# Nanobody swaps against a GIY-YIG nuclease family protein

The target is a GIY-YIG nuclease family protein from Chromatiales, possibly a single domain of it.

Target sequence: MAYYIFSITSDKKLTFLDEIVNYREARTATRSLRTDQPADTSDVIKMTFAKSQKEAEKLLTMEREPRPIGEEF

Starting nanobody (VHH): QVQLVESGGGSVQAGGSLRLSCAASGNIDSVNAMGWFRQAPGKEREGVAALILGSPFRYYADSVKGRFTVSLDNAKNTVYLQMNSLKPEDTALYYCAAGRSFYGFFRNQPSNLDYWGQGTQVTVSA

The site comprises the target's strand residues Thr15 to Ile20 and Ile45, a helical face from Glu25 to Asp36, and loop residues Gln37 and Gln53. Numbering is sequential along each chain and follows no antibody scheme.

All structures and outcomes here were computed by structure prediction, not measured in an assay. Each step made swaps in the parent, the best design up to that point, beginning with a nanobody that could not be placed reliably on the target.

## Step 1: N32D + S101T

The binder received N32D + S101T, and the predicted outcome for binding was a decline. The swaps put a negative charge in CDR1 and an extra methyl group in CDR3. Neither parent nor variant had a reliable placement, so contacts could not explain the result.

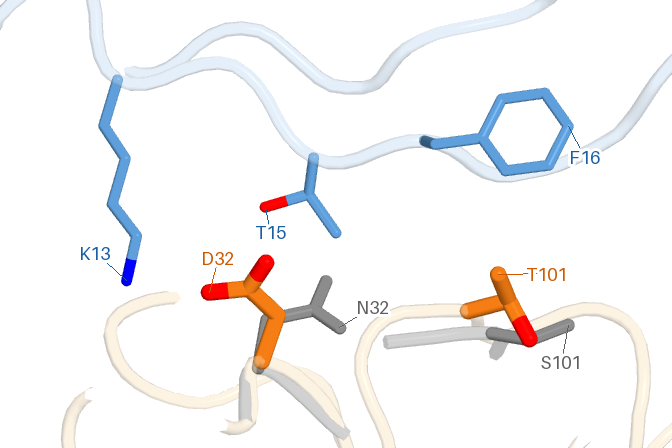
N32D + S101T near target Lys13, Thr15 and Phe16, with the old binder overlaid on the new pose, old side chains gray, new ones orange and target residues blue. Each close-up shows one of several predicted models, with close polar atoms joined by dashes; the description keeps to bonds found in a majority of the models.

## Step 2: I52M + R100M

Applied to the parent, I52M + R100M was predicted to disfavor binding. Flexible methionines replaced a branched hydrophobic residue in CDR2 and a positive one in CDR3. The placement stayed uncertain, leaving the cause open.

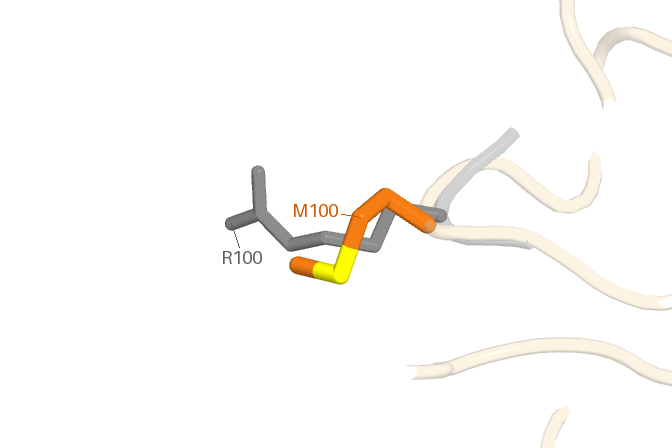
R100M, with the old binder overlaid on the new pose and no target residue near enough to draw.

## Step 3: S101E + Y103L

Once S101E + Y103L was made, the modelled interaction was undermined. CDR3 gained an acid and lost an aromatic ring, again with no trustworthy complex to interpret.

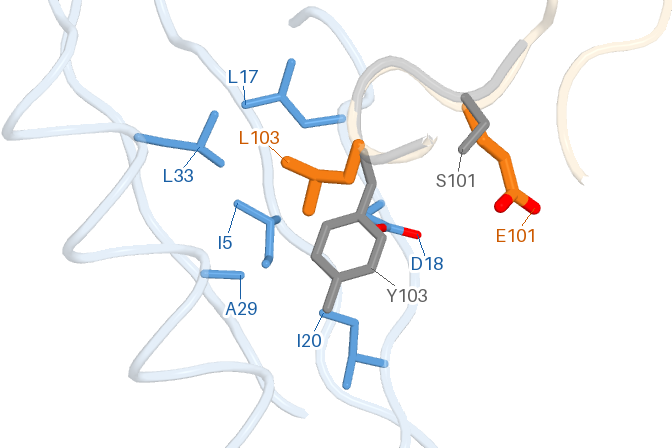
S101E + Y103L near target Leu17, Asp18, Ile20, Ala29 and Leu33, with the old binder overlaid on the new pose.

## Step 4: R100D + Y103D

Under R100D + Y103D, the interface was expected to become weaker. Both swaps made CDR3 more negative, which might suit an acidic site poorly, but there was no settled pose to check this against. The starting design remained the parent.

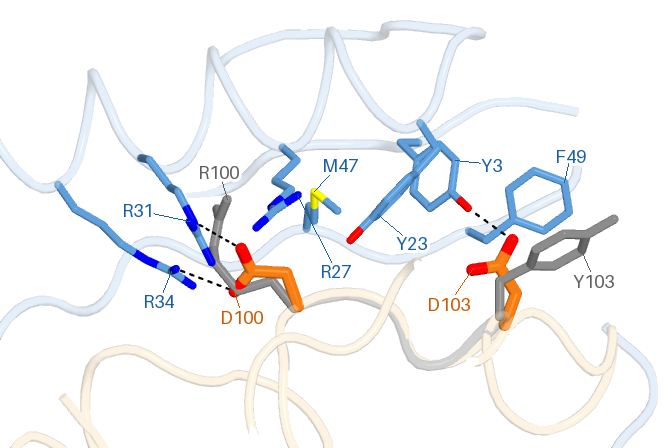
R100D + Y103D near target Tyr23, Arg27, Arg31 and Arg34, with the old binder overlaid on the new pose.

## Step 5: R58T + G104Y

The binder received R58T + G104Y, and predicted binding improved. A defined complex emerged, in which the new CDR3 residue Tyr104 hydrogen-bonded to target Glu25, while Thr58 in CDR2 made no lasting contact. Tyrosine offers a donor for a carboxylate and restricts a loop more than glycine does, although removing binder Arg58 may also have helped. Both swaps were carried forward.

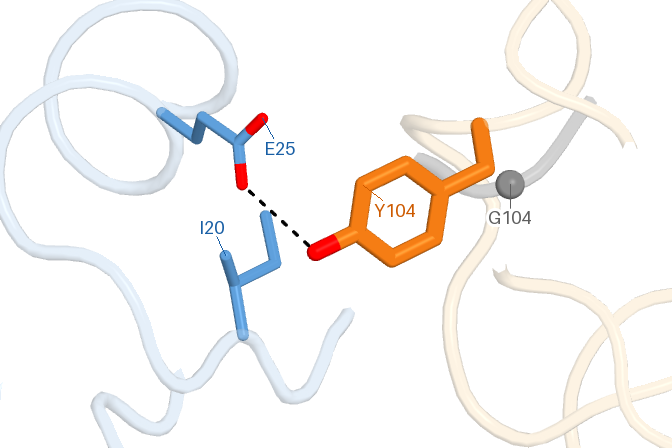
G104Y beside target Ile20 and Glu25.

## Step 6: R100K + F102N

Applied to the new parent, R100K + F102N disfavored binding in the prediction. Binder Arg100 had lain against target Phe16, formed a salt bridge with Glu19 and hydrogen-bonded to Gln53. Binder Phe102 had covered target Leu33 and made a backbone hydrogen bond to Asp18.

The variant could no longer be placed reliably. Lysine keeps the charge but lacks arginine's flat, multi-donor head, and asparagine is a poor partner for leucine, so either swap could have been responsible.

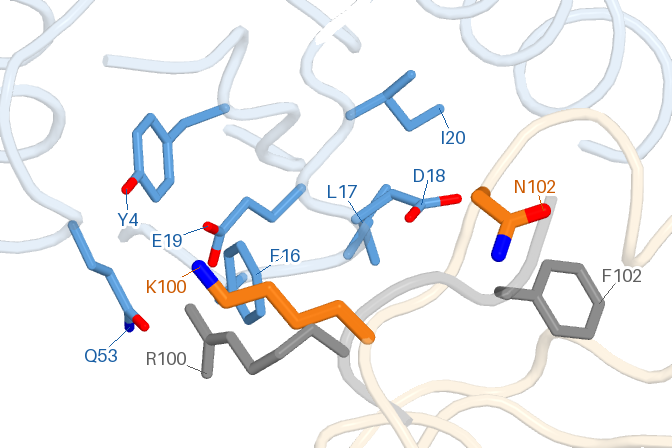
R100K + F102N overlaid on the parent's pose, near target Phe16, Asp18, Glu19 and Gln53.

## Step 7: Y103E + R107Q

Once Y103E + R107Q was made in CDR3, the modelled interaction was severely undermined. Binder Tyr103 had nestled among target Ile20, Glu25, Thr28 and Ala29, with a backbone hydrogen bond to Asp18, whereas binder Arg107 had only grazed Thr28. The defined pose was lost. Replacing the ring with an acid near the target's own acids was the likelier cause.

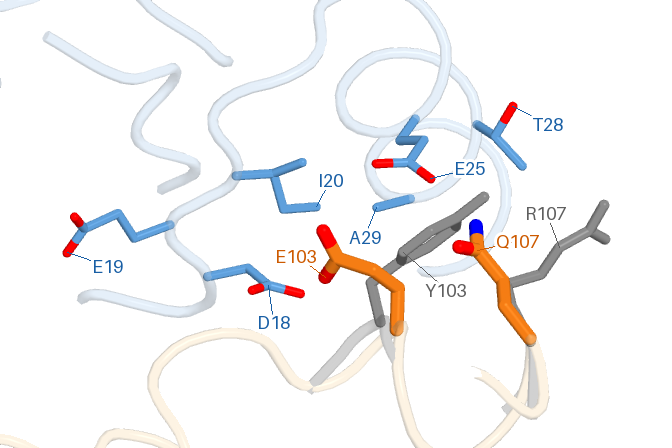
Y103E + R107Q overlaid on the parent's pose, near target Asp18, Ile20, Glu25, Thr28 and Ala29.

## Step 8: F57K + F102Y

Under F57K + F102Y, the computed interface became weaker. Phe57 in CDR2 had rested on target Leu17, Leu33, Asp36 and Gln37. Lys57 kept Leu33 and hydrogen-bonded to the Asp36 backbone, but gave up Leu17 and Gln37. Binder Tyr102 retained the contacts of Phe102, suggesting that the cost came from covering a partly hydrophobic patch with a narrow, charged side chain.

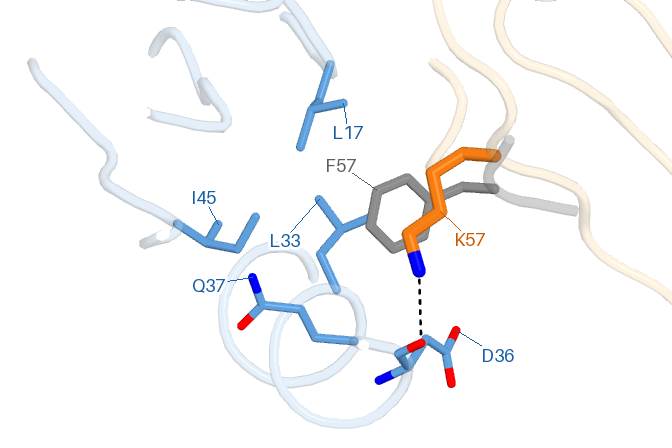
F57K near target Leu17, Leu33, Asp36, Gln37 and Ile45.

## Step 9: F57L + S101K

The binder received F57L + S101K, and the predicted outcome was a large decline. The swaps removed the CDR2 ring and the small hydroxyl side chain of Ser101, a residue that had hydrogen-bonded to target Asp18. Although lysine could in principle pair with that acid, no dependable pose remained, and the two effects could not be separated.

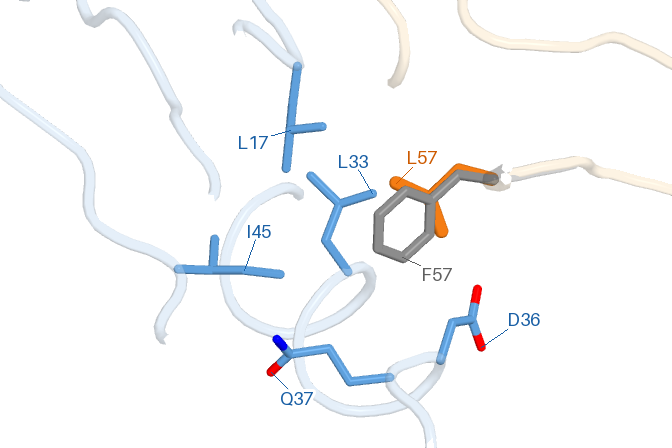
F57L overlaid on the parent's pose, near target Leu17, Leu33, Asp36, Gln37 and Ile45.

## Step 10: S55A + F106K

Applied to the parent, S55A + F106K was predicted to favor binding strongly. In CDR3, Phe106 had only brushed target Ala29 and Ser32, while Lys106 hydrogen-bonded to Ser32 and formed a salt bridge with Asp36. In CDR2, Ala55 skimmed target Thr15 and Leu17 just as serine had.

A long, positive side chain suits this polar, acidic part of the helix and probably explained the gain, though it was not tested alone. Both swaps were carried forward.

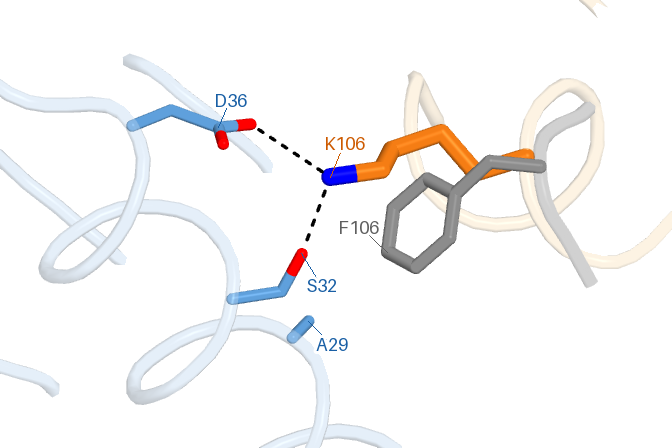
F106K beside target Ala29, Ser32 and Asp36.

## Step 11: S101R + Y103L

Once S101R + Y103L was made, the modelled interaction was badly undermined. Binder Arg101 formed a salt bridge with target Asp18, but Leu103 made only glancing contact with Asp18 and Ala29, leaving Ile20, Glu25 and Thr28.

Binder Gly54 gained a backbone hydrogen bond to target Thr15. However, hydrogen bonds were lost from binder Asn32 to the target's Leu17 backbone, from the Phe102 backbone to Asp18, and from Tyr104 to Glu25. The new charge pair apparently could not offset a wider loss of fit.

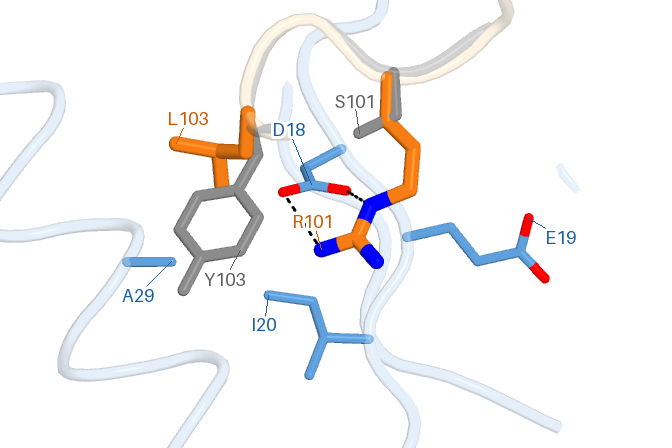
S101R + Y103L near target Asp18, Glu19, Ile20 and Ala29, with the old binder overlaid on the new pose.

## Step 12: R107S + L113I

Under R107S + L113I, the interface was expected to become stronger. Neither CDR3 position held a persistent target contact before or after. Elsewhere, binder Arg100 settled against target Glu19, and binder Gln109 gained a hydrogen bond to Glu25. The benefit may have come indirectly through the shape of the loop, with neither swap's share known. Both were carried forward.

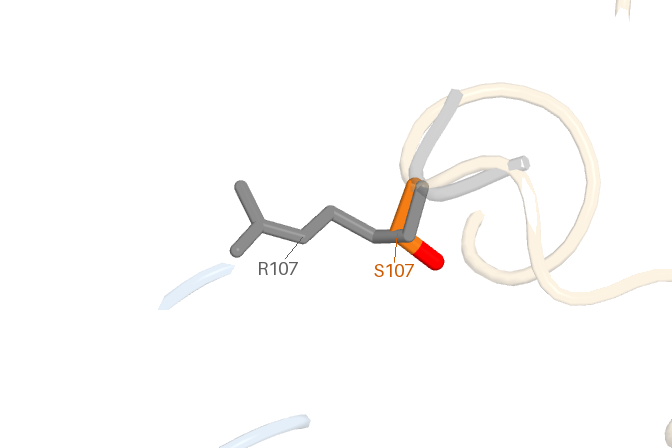
R107S, with no target residue near enough to draw.

## Step 13: R100T + S101G

The binder received R100T + S101G, and predicted binding declined. Thr100 stayed against target Phe16 and hydrogen-bonded to Glu19, including backbone to backbone, but lost the salt bridge and the bond to Gln53. Gly101 gave up the hydrogen bond to target Asp18.

Binder Tyr103 also left target Thr28, and Tyr104 left Glu25. Shortening both side chains seemed to loosen the loop on the helix as well as the strand.

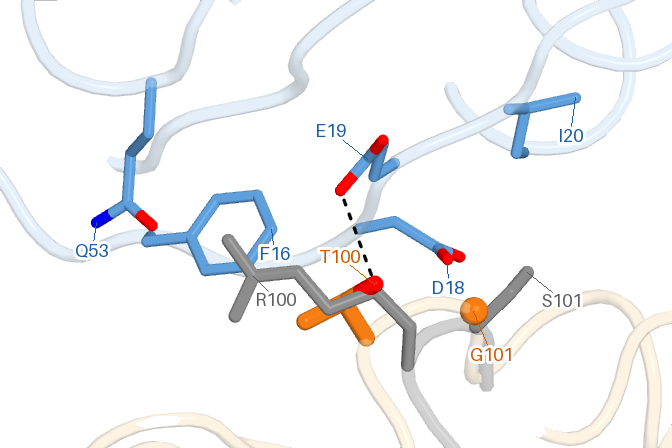
R100T + S101G near target Phe16, Asp18, Glu19, Ile20 and Gln53.

## Step 14: N32K + S101Y

Applied to the parent, N32K + S101Y was predicted to disfavor binding strongly. In CDR1, Lys32 kept the contact with target Phe16 but lost asparagine's hydrogen bond to the Leu17 backbone. Binder Tyr101 leaned on target Glu19 instead of bonding to Asp18.

Binder Arg100 no longer lay against Glu19, and Gln109 lost its bond to Glu25. Short polar side chains probably matched the spacing along this target strand better than long ones.

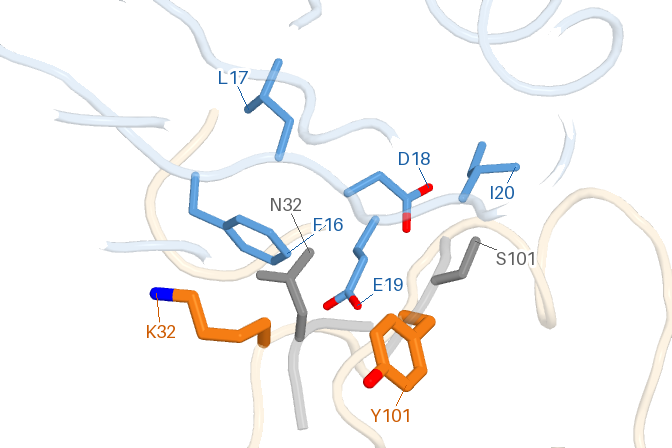
N32K + S101Y near target Phe16, Leu17, Asp18, Glu19 and Ile20.

## Step 15: F57L + Y103N

Once F57L + Y103N was made, the computed interaction was greatly undermined. In this parent, binder Phe57 also reached target Ile45. Leu57 kept Leu17, Asp36 and Gln37 but missed Leu33 and Ile45, while binder Asn103 merely grazed Asp18 and Ala29.

Binder Tyr104 also lost target Glu25, and Arg100 eased away from Glu19. Both replacements appeared too small to cover the surfaces that the rings had occupied.

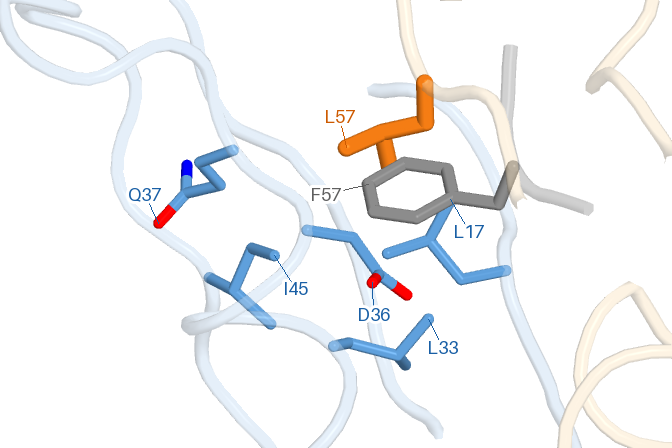
F57L near target Leu17, Leu33, Asp36, Gln37 and Ile45.

## Step 16: R100Q + Y103I

Under R100Q + Y103I, the interface was expected to become much weaker. Neutral Gln100 lost arginine's interactions and only skimmed target Asp18 and Glu19. Binder Ile103 kept the backbone hydrogen bond to Asp18 and the contact with Ala29, but not Ile20, Glu25 or Thr28.

Binder Ser101 and Lys106 gained hydrogen bonds to the backbones of target Glu19 and Ser32, respectively, while Tyr104 and Gln109 lost contacts with Glu25. As in step 11, a hydrophobic side chain at 103 did not reproduce tyrosine's reach.

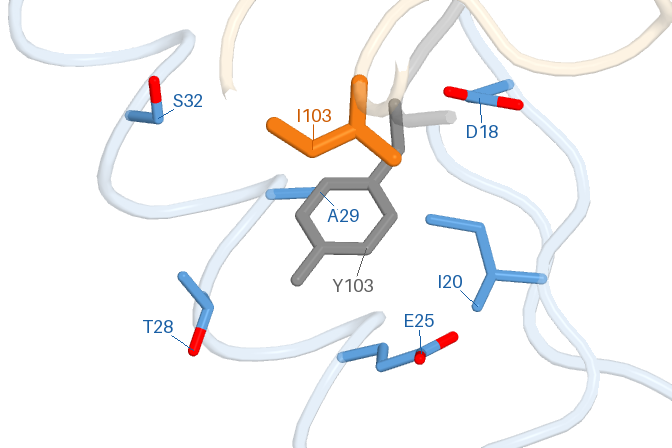
Y103I near target Asp18, Ile20, Glu25, Thr28, Ala29 and Ser32.

## Step 17: F57Y + F105W

The binder received F57Y + F105W, and the predicted outcome for binding was a decline. Tyr57 kept target Leu17, Leu33 and Asp36 but lost Gln37 and Ile45. CDR3 position 105 had no stable target contact with either ring, yet neighboring Tyr104 lost target Glu25. The added hydroxyl may have fitted poorly near Ile45, or the bulkier tryptophan may have shifted the loop.

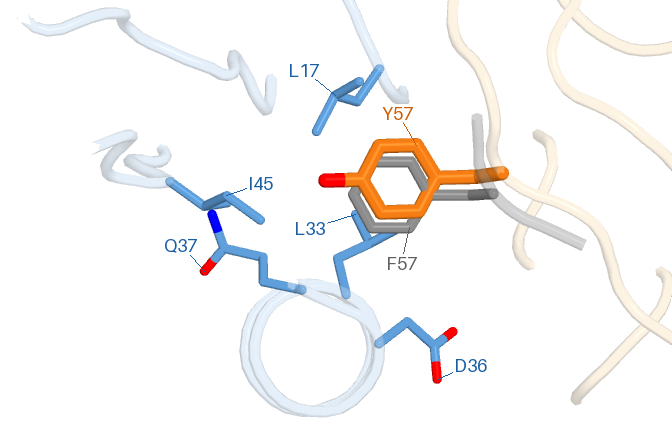
F57Y near target Leu17, Leu33, Asp36, Gln37 and Ile45.

## The best design and what the target favors

The best design came from step 12 and carried S55A + R58T + G104Y + F106K + R107S + L113I. It had a confidently modelled interface and was predicted to bind far better than the start.

Final sequence: QVQLVESGGGSVQAGGSLRLSCAASGNIDSVNAMGWFRQAPGKEREGVAALILGAPFTYYADSVKGRFTVSLDNAKNTVYLQMNSLKPEDTALYYCAAGRSFYYFKSNQPSNIDYWGQGTQVTVSA

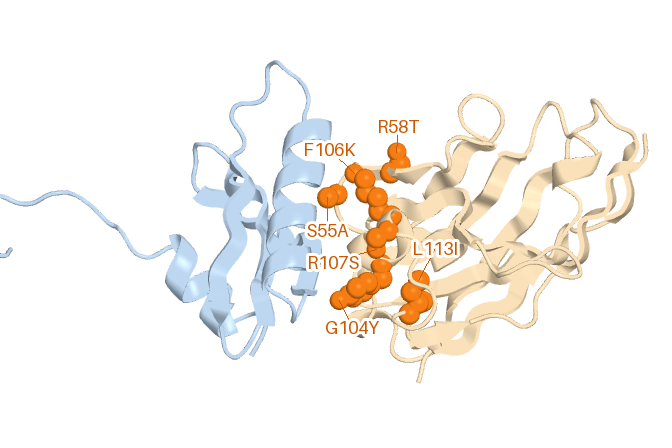
The whole final complex, with the target pale blue, the binder pale orange and side chains that differ from the start as orange spheres.

Since swaps always came in pairs, preferences at single positions are inferences. The predictions favored aromatic cover for the target's hydrophobic surfaces: binder Phe57 over Leu17, Leu33 and Ile45, Phe102 on Leu33, and Tyr103 between Ile20 and the helix. Binder Ile52 added contact with target Leu17.

The target's acids were best met by positive charges and hydrogen-bond donors: binder Arg100 at Glu19, Lys106 at Asp36, and Tyr104 and Gln109 at Glu25. Along the strand, the predictions favored short polar residues, with binder Asn32 bonding to the Leu17 backbone and Ser101 to Asp18. The backbones of binder Phe102 and Tyr103 also held Asp18.

The predictions argued against adding acids to CDR3, putting bulk at binder position 101, or replacing Phe57, Arg100 or Tyr103, even with similar residues. New salt bridges accompanied a gain at the helix but a loss where the surrounding contacts gave way, so the models favored charge pairs that left the aromatic contacts and backbone hydrogen bonds intact.